Interviewer: What surface does this binder cover, and what are the starting sequences?

Designer: It covers a patch of the plant protein F9H3-4, from Zingiberales, where tyrosines and isoleucines from strands, helices and loops lie beside acidic side chains.

Interviewer: So the target is: MVGNWRNHSNLRSFLSRTTPAVPVYTLPKTGSQDLYWQPILQSKVEYFNLVDLWDQYSEWSAYGLGVPIILDNCDSVVQYYVPFLSAIQIYSSKSHALMSSTLEDNERESFSDDSESEKLSRSSDAVSDDSLSDQEVSLSTRHLLGQLYLHYIEYGSPYGRIPLVDKVNELAQMYPGLRTLRNVDISPASWMSVAWYPIYHIPSSRNVKDLSACFLTYHIMSASFRENIVPEEMVEESCSTNVSNVMQKKEGDNSISLLPFGLATYKLQGGLWMNHGIADSELMSTLYNAAHCRLKQLGVEHHDFDFFTTH

And the starting design, a 65-residue minibinder, is: MERLSEEELEQIHRSLLRAIREARKNASSEEEYQEGFKKILEAYAKKYQNPEVSDMLEQFRENFR

Computed backbone of the complex, before any changes:
């Protein structure tokens, strides 16, 4: 097994190994007429199901994900990581029957209604009153965002959390859309973040302190891979995220890889992880800025991002 | 003392992580989790009595603290 170590990056290898890949399905053009965020001129619509995304994390949540790390002497270890759901924010279309039916059928009508229903009511009022509103910026923002369906931020101690799939299953009891929605049913503003913590490396006799690095990856869940279609109103110059770089279709598998658009690190000591000969410092800075800008644009205080970037 | 294969160590690692995951899911408090975590590590140390497992357990103890 001989690799090209000059072009190898443990950072890029980690990002590749931790990137979920989901099966892709297609709809004929006649079956896509209800899709809110898809261009009308698209000849066919490709999509994936959110449940398939969670299934990609299932093995990793249960047993950890082994990531090969190449050491300075060309030996390797396998470092195991466990993913945790650090944050998720989903905006959906006006397919209100999915959201309304769930809330009313579950007899939870009053529990979060005061704060969430005030938000939803204001958003619904803005949508229903858009023809009479004098807030043209609000109308444009509402069209691009959709209606907030789910907002979750993790605050628990890193290793005291339950793994990603278990947290998703817990949230899905209140938000069944986590299992029923497709990426085309949600706004391009929808995103998630995964926190990756190391647990064990094999062989254990290779005690390398740099193996303690933790990673916080950020993913967009809704963008179409094929068209590179991002509403330019949602991308500001200071937030130079290109969605086409974060979803890649694998032609042989008919699947889409959801590469992270953003990254934050904790305890990263760069000699092991970064290959400066292939511009890993620039990659790291680009991913950091994209995550920071996205959180700022959405007005989100992300606990893990603040912790990772101030420690 | 018998040396374990990499495959055997991986199987032990996977079972240990499953046990810790179940302890976290079933605990009603941080104290209950920490007690269960400690008991799991002690049980594995007794079961295998092996330096490579001891090294693995120390890594888990350091990271899952």
């Amino acid at each position: 097994m001989v690799g090209n170590w000059r072009n190898h990056s443990n950072l890029r290898s980690f990002l590749s190994r931790t990137t979920p890949a989901v099966p892709v399905y297609t709809l004929p053009k006649t079956g896509s007429q209800d899709l809110y965020w898809q261009p009308i001129l698209q000849s066919k619509v490709e999509y994936f199901n959110l449940v398939d995304l969670w299934d990609q994390y299932s093995e990793w949540s249960a047993y950890g994900l082994g990531v090969p790390i190449i050491l300075d002497n060309c030996d390797s270890v396998v470092q195991y990581y466990v993913p945790f759901l650090s944050a998720i924010q989903i905006y959906s279309s006006k397919s209100h029957a999915l959201m309304s039916s769930t809330l009313e059928d579950n007899e939870r009508e009053s529990f979060s209604d005061d704060s969430e229903s005030e938000k939803l009511s204001r958003s619904s009022d803005a949508v229903s009153d858009d023809s009479l509103s004098d807030q043209e910026v609000s109308l444009s923002t509402r069209h691009l965002l959709g209606q907030l369906y789910l907002h979750y931020i993790e605050y628990g101690s890193p290793y005291g959390r339950i793994p990603l799939v278990d947290k998703v299953n817990e949230l899905a009891q209140m938000y069944p859309g986590l299992r029923t929605l497709r990426n085309v049913d949600i706004s391009p503003a929808s995103w998630m973040s995964v926190a990756w913590y190391p647990i064990y490396h094999i062989p254990s006799s290779r005690n390398v302190k740099d193996l303690s690095a933790c990673f916080l990856t950020y993913h967009i869940m809704s963008a179409s891979f094929r068209e590179n279609i991002v509403p330019e109103e949602m991308v500001e110059e200071s937030c130079s995220t290109n969605v086409s770089n974060v979803m890649q279709k694998k032609e042989g598998d008919n699947s889409i890889s959801l590469l992270p658009f953003g990254l934050a690190t904790y305890k990263l000591q760069g000699g092991l992880w970064m290959n400066h000969g292939i511009a890993d410092s620039e990659l790291m800075s680009t991913l950091y800025n994209a995550a920071h800008c996205r959180l700022k644009q959405l007005g989100v205080e992300h606990h893990d991002f603040d912790f990772f970037t101030t420690h | 003392m018998e040396r374990l294969s990499e495959e055997e160590l991986e199987q032990i690692h996977r079972s240990l992580l499953r046990a810790i995951r179940e302890a976290r899911k079933n605990a009603s408090s941080e104290e209950e989790y920490q007690e269960g975590f400690k008991k799991i590590l002690e049980a594995y140390a007794k079961k295998y009595q092996n330096p490579e497992v001891s090294d693995m357990l120390e890594q888990f103890r350091e990271n899952f603290r």

How do they meet?

Designer: The binder's first helix lies across the target's Tyr63, Tyr80 and Ile199, with salt bridges to Glu59 and Asp166. Its third helix follows the target from Pro198 to Ser204. Every structure and effect on binding here is computed, and none is measured. Each round is compared with the baseline, the best design up to that point.

Interviewer: What happens with R24A in the first helix and N63I in the third?

Designer: Computed binding goes down sharply. The binder's Arg24 lies along the target's Gly160 to Ile162 and hydrogen-bonds to the Gly160 backbone, while its Asn63 hydrogen-bonds to the backbone of Pro198 and Ile199. Neither new side chain can make such bonds. The variant has no reliable placement, and either change could be responsible, so both are dropped.

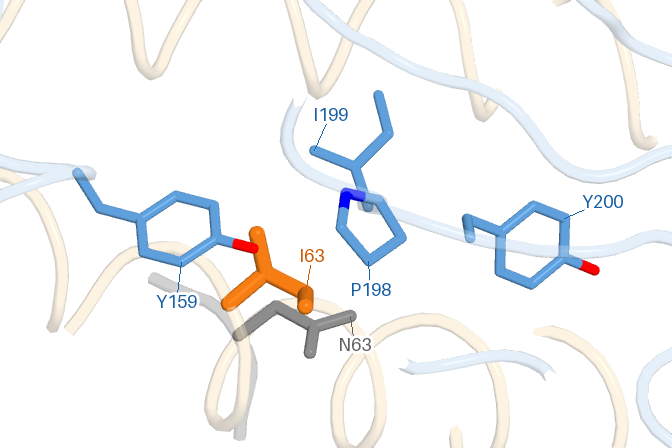
N63I near the target's Tyr159, Pro198, Ile199 and Tyr200, with the variant laid onto the earlier pose; in close-ups the old side chain is gray, the new one orange and the target blue. These views use one predicted model apiece and draw its polar contacts as dashes; the text goes by what most predictions agree on, which may be fewer bonds.

Interviewer: And E8Q, early in the first helix?

Designer: The predicted effect is neutral. Neither glutamate nor glutamine holds a lasting contact with the target here, so the charge probably matters little. The baseline keeps Glu8.

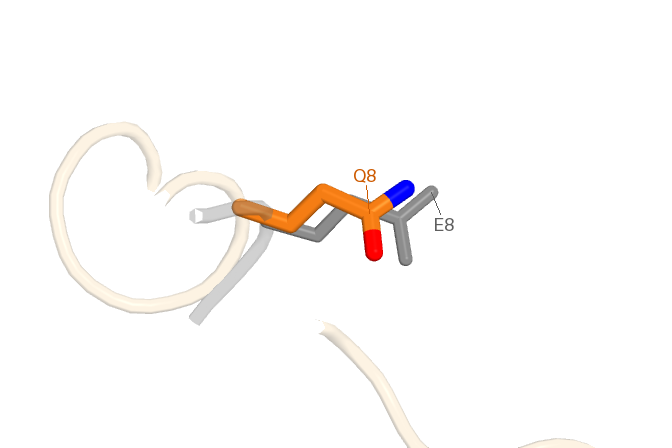
E8Q, with no target residue close enough to draw.

Interviewer: What about L9Y with K25Y, both in that helix?

Designer: The pair is predicted to impair binding severely. The binder's Leu9 grazes the target's Tyr200 and Ile202, and its Lys25 rests against Asp166. Two bulky rings might crowd these edges, and a positive charge beside an acid is lost, but without a dependable pose that is conjecture. Neither is kept.

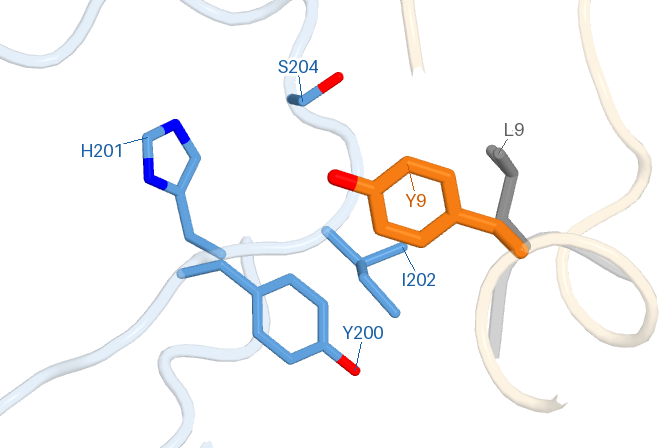
L9Y with the target's Tyr200, His201, Ile202 and Ser204.

Interviewer: How does M56E fare in the third helix?

Designer: It is expected to reduce affinity, and is discarded. The binder's Met56 lies against the target's Tyr200, whereas the glutamate variant cannot be placed with confidence. A charged group is probably a poor substitute for a nonpolar chain against that ring.

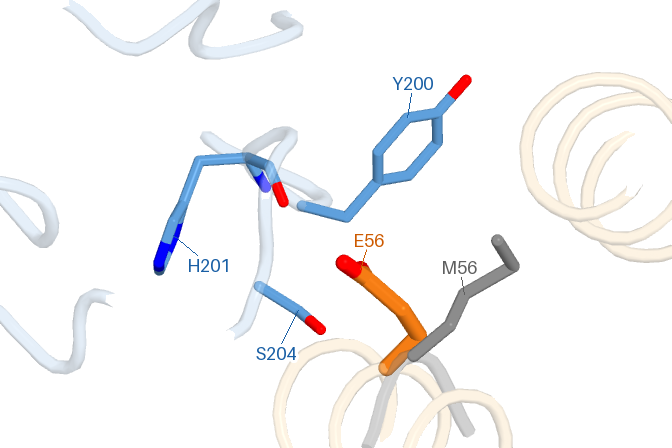
M56E with the target's Tyr200, His201 and Ser204.

Interviewer: What does L17M do, midway along the first helix?

Designer: Computed binding goes up substantially, and this becomes the baseline. Leu17 contacts the target's Tyr63, Val82 and Ile199; Met17 keeps Tyr63 and Ile199 only. Elsewhere, the binder's Arg21, Gln59 and Phe64 lose packing against Pro163, His201 and Tyr159, respectively. Those losses don't explain a gain. Perhaps the flexible, unbranched methionine fits this hydrophobic spot more comfortably.

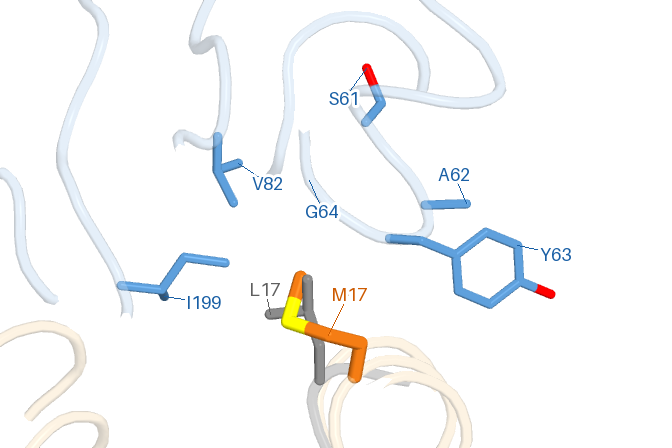
L17M among the target's Ala62, Tyr63, Val82 and Ile199.

Interviewer: And its neighbor, with R18L?

Designer: Computed binding is essentially unchanged. Arg18 only brushes the target's Tyr63, and leucine settles against it, but the binder's Asn63 loses its packing with the target's Pro198. The two may offset each other. Arg18 stays.

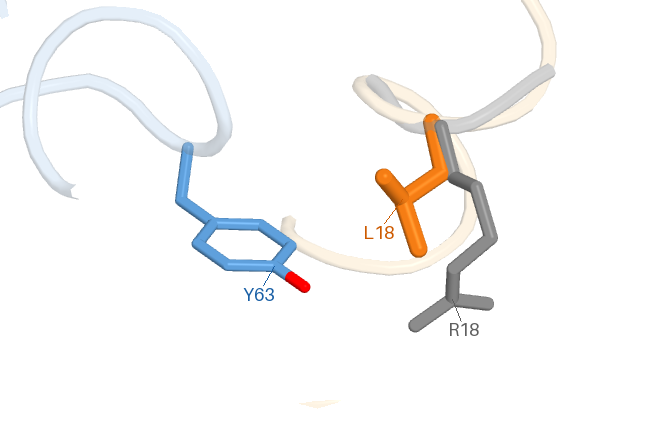
R18L beside the target's Tyr63.

Interviewer: What comes of R14L in the first helix with E30T in the second?

Designer: The predicted effect is strongly negative, so both are set aside. The binder's Arg14 forms a salt bridge with the target's Glu59 and leans on Tyr63, while its Glu30 has no persistent contact. No trustworthy pose emerges. Leucine cannot pair with an acid, which makes it the likelier cause, though the changes aren't separated.

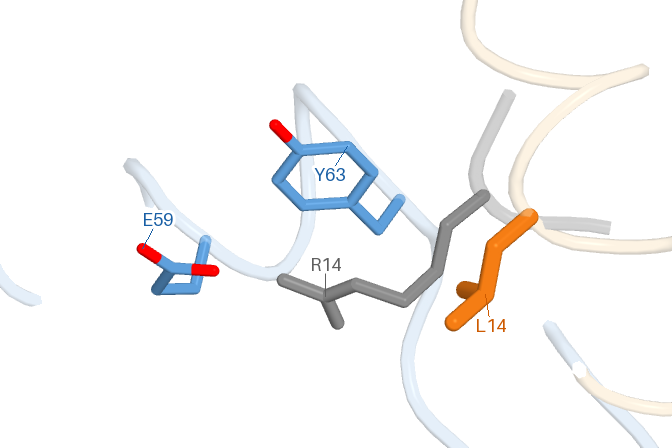
R14L with the target's Glu59 and Tyr63.

Interviewer: How about Q59I in the third helix with R65W at the chain's end?

Designer: Together they are expected to reduce affinity greatly. The binder's Gln59 sits against the target's Tyr200 and hydrogen-bonds to both the backbone and side chain of His201, which isoleucine's side chain cannot do. Its Arg65 just reaches Tyr159. The variant's placement is uncertain and tryptophan may share the blame, so neither change stays.

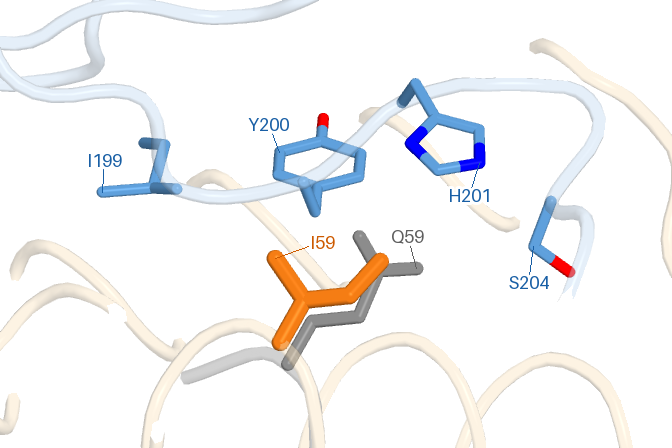
Q59I with the target's Ile199, Tyr200, His201 and Ser204.

Interviewer: What if R14L comes with L9I?

Designer: Computed binding goes down steeply, with no convincing pose, and the pair is dropped. The binder's Leu9 only skims the target's Tyr200, while replacing Arg14 removes the bridge to Glu59. The same result with different partners points toward Arg14, although neither round isolates it.

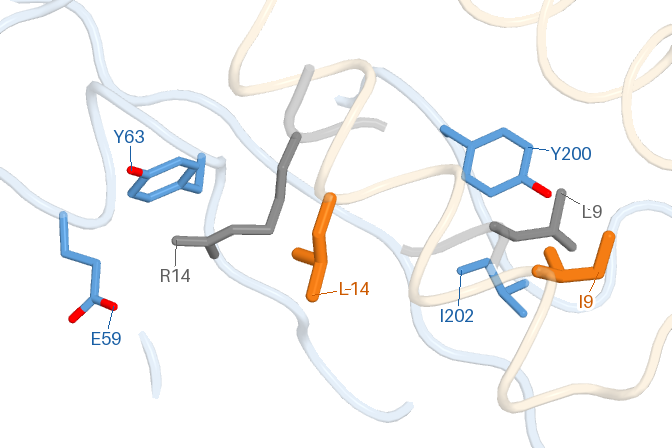
R14L and L9I with the target's Glu59, Tyr63, Tyr200 and Ile202.

Interviewer: What is the effect of F60L, in the third helix?

Designer: It is predicted to improve binding, and joins Met17 in the baseline. Phe60 contacts the target's Ile199 and Tyr200, and leucine keeps only Tyr200. Around it, the binder's Met17 gains Tyr200 and Met56 gains Ile202, while Asn63 trades packing against Pro198 and Ile199 for Tyr159. A smaller hydrophobic side chain may let its neighbors settle more favorably.

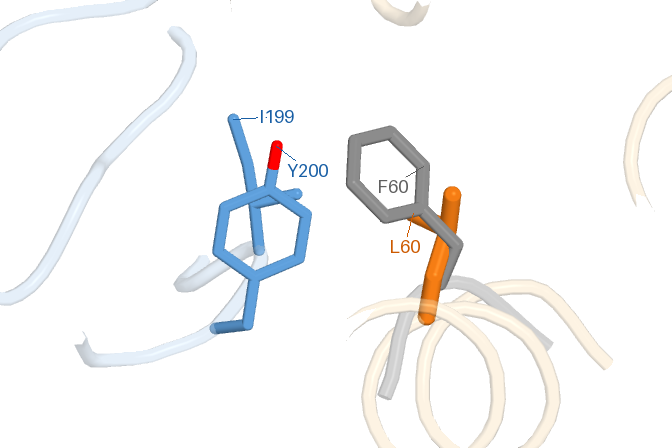
F60L with the target's Ile199 and Tyr200.

Interviewer: And K25R in the first helix, paired with M56P in the third?

Designer: The predicted effect is negative and large; neither is retained. The binder's Lys25 is by now only faintly in contact with the target's Asp166, and arginine finds no stable partner. Pro56 still meets Tyr200 but loses methionine's contact with Ile202. Proline also tends to disrupt helices, so it is the stronger suspect.

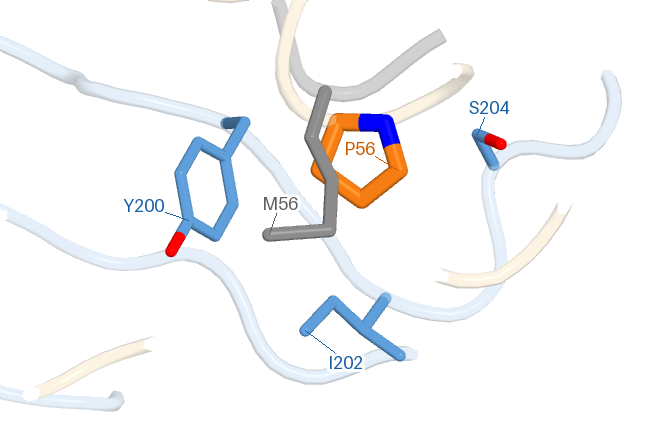
M56P with the target's Tyr200, Ile202 and Ser204.

Interviewer: What about F64L, in the tail after the third helix?

Designer: Computed binding goes down. The binder's Phe64 rests against the target's Tyr159, which leucine hardly reaches. The broader aromatic ring seems to cover that surface better, and it stays.

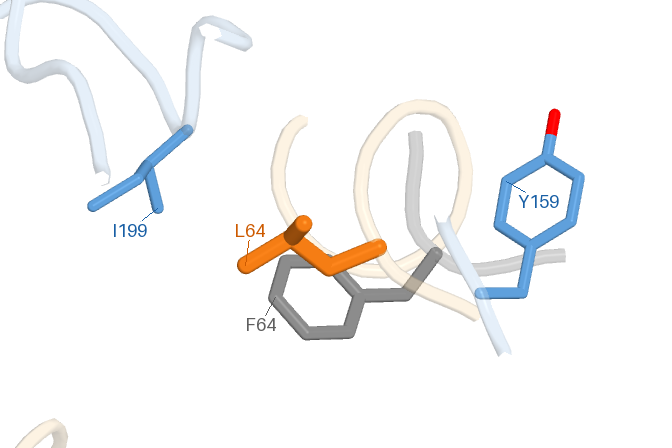
F64L with the target's Tyr159 and Ile199.

Interviewer: How does M56V turn out?

Designer: It is predicted to impair binding heavily, so Met56 remains. Valine touches the same target residues, Tyr200 and Ile202, but the binder's Glu10 loses its hydrogen bond to Tyr80 and Met17 loses Tyr200. Valine is short, branched and less comfortable in a helix, and may shift the fit. Taken with glutamate and proline, it suggests this position needs both length and nonpolar character.

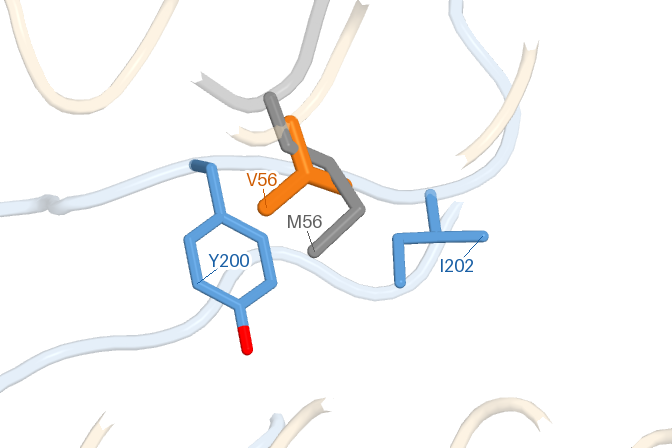
M56V with the target's Tyr200 and Ile202.

Interviewer: What follows from H13F in the first helix and Q34K in the second?

Designer: The pair is expected to enhance affinity, and both enter the baseline. His13 lies against the target's Tyr80 and Tyr200, hydrogen-bonding to Tyr200 and the Tyr63 backbone. Phenylalanine gives up those bonds, keeps both rings and adds Ile199. Position 34 stays clear of the target with either residue.

Elsewhere, the binder's Leu9 gains Ile202, Leu60 gains Ile199, and the Glu62 backbone hydrogen-bonds to Tyr159. The Glu10 bond to Tyr80 goes, as do the contacts of Met17 with Tyr200 and Met56 with Ile202. A nonpolar ring plausibly suits this aromatic cluster, but a contribution from Lys34 cannot be excluded.

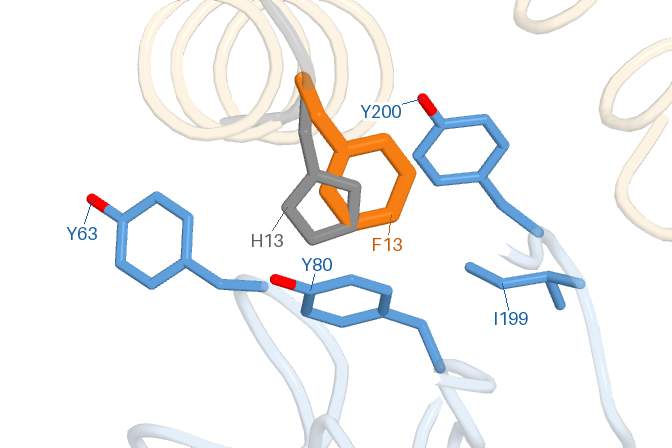
H13F among the target's Tyr63, Tyr80, Ile199 and Tyr200.

Interviewer: And E30K with F37A, both in the second helix?

Designer: Computed binding goes down a long way, and both are dropped. Position 30 grazes the target's Gly160 before and after, and position 37 has no regular target contact. Yet the binder's Glu62 loses its bond to Tyr159, and Phe64 loses Val82 and Phe84. Phe37 may support the binder's own fold, though the charge reversal could also matter.

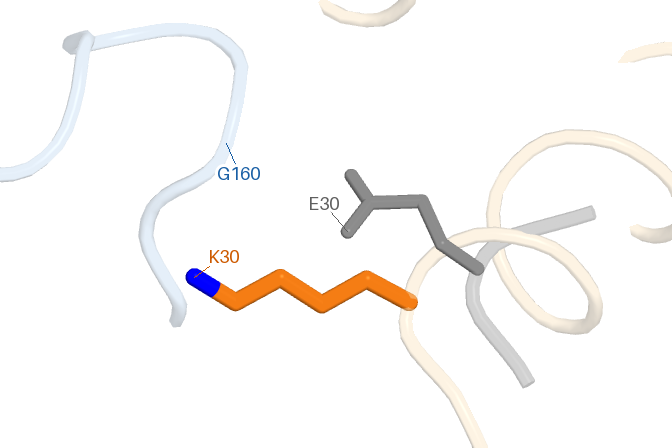
E30K near the target's Gly160.

Interviewer: What does R65L do at the terminus?

Designer: It is expected to reduce affinity, so Arg65 stays. In this baseline, arginine lies against the target's Tyr159, and leucine makes only glancing contact. The binder's Glu62 also loses its bond to Tyr159, and Phe64 leaves Phe84. A long, positively charged side chain against the ring may steady the tail.

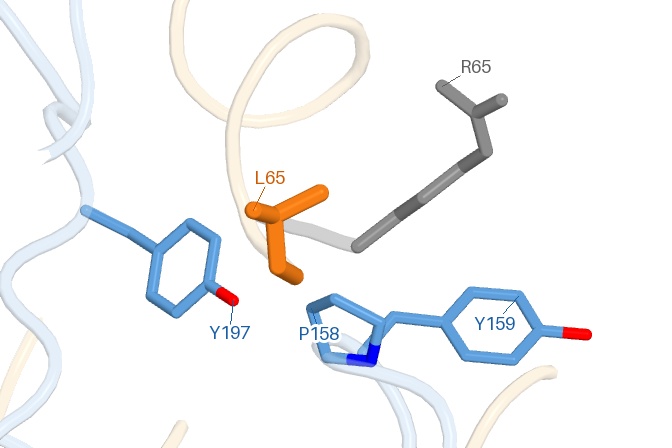
R65L with the target's Pro158, Tyr159 and Tyr197, with the old binder laid onto the new pose.

Interviewer: And N63A, in the third helix?

Designer: The predicted effect is negative, and the change is not kept. The binder's Asn63 contacts the target's Ile199; alanine keeps that and adds Tyr159. However, the bond from Glu62 to Tyr159 disappears, along with Phe64's contacts with Val82 and Phe84. Asparagine may help shape the helix end, which would also fit the earlier round containing isoleucine here.

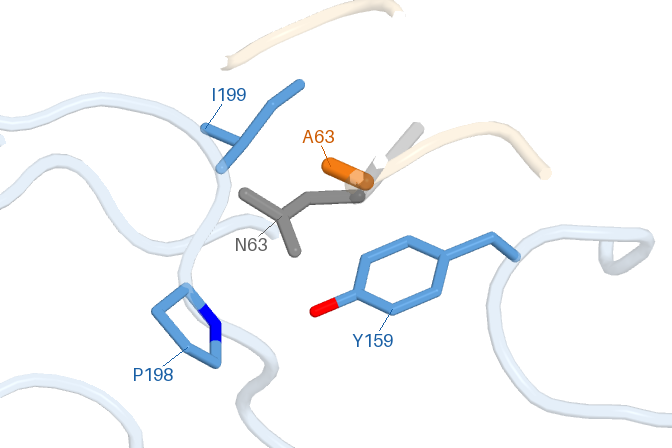
N63A with the target's Tyr159, Pro198 and Ile199.

Interviewer: Which design comes out best overall?

Designer: The one carrying L17M, F60L, H13F and Q34K. Its modelled interface is confident, and its computed binding is far above that of the start.

Its sequence is: MERLSEEELEQIFRSLMRAIREARKNASSEEEYKEGFKKILEAYAKKYQNPEVSDMLEQLRENFR

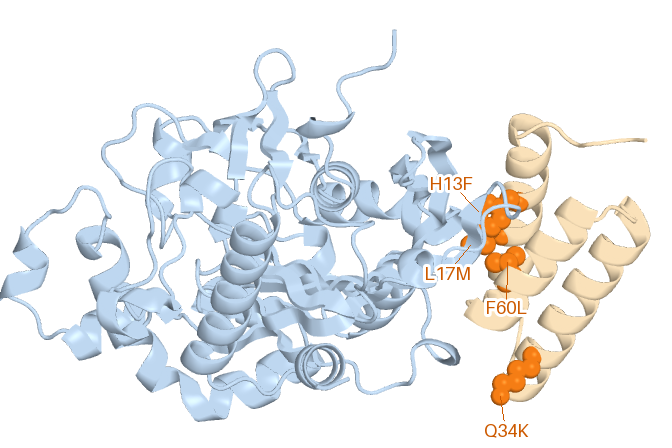
The final complex, with the target pale blue, the binder pale orange and side chains that differ from the start as orange spheres.

Interviewer: So what does this target want from a binder?

Designer: The predictions favor hydrophobic cover for the target's Tyr63, Tyr80, Ile199 and Tyr200: flexible methionines at binder positions 17 and 56, leucine at 60 and probably phenylalanine at 13. In the tail, they favor Phe64 against Val82, Phe84 and Ile199, with Asn63 before it and Arg65 beside Tyr159.

Polar partners surround that center. The binder's Arg14 and Arg21 pair with the target's Glu59 and Asp166, while Gln59 and Asp55 hydrogen-bond to His201 and Ser204. These look worth preserving, although none is changed alone.

The predictions argue against a charged or short, branched residue at binder position 56, leucine at 64 or 65, and alanine at 63. Less certainly, they also disfavor proline in the third helix and shrinking Arg24 or Phe37.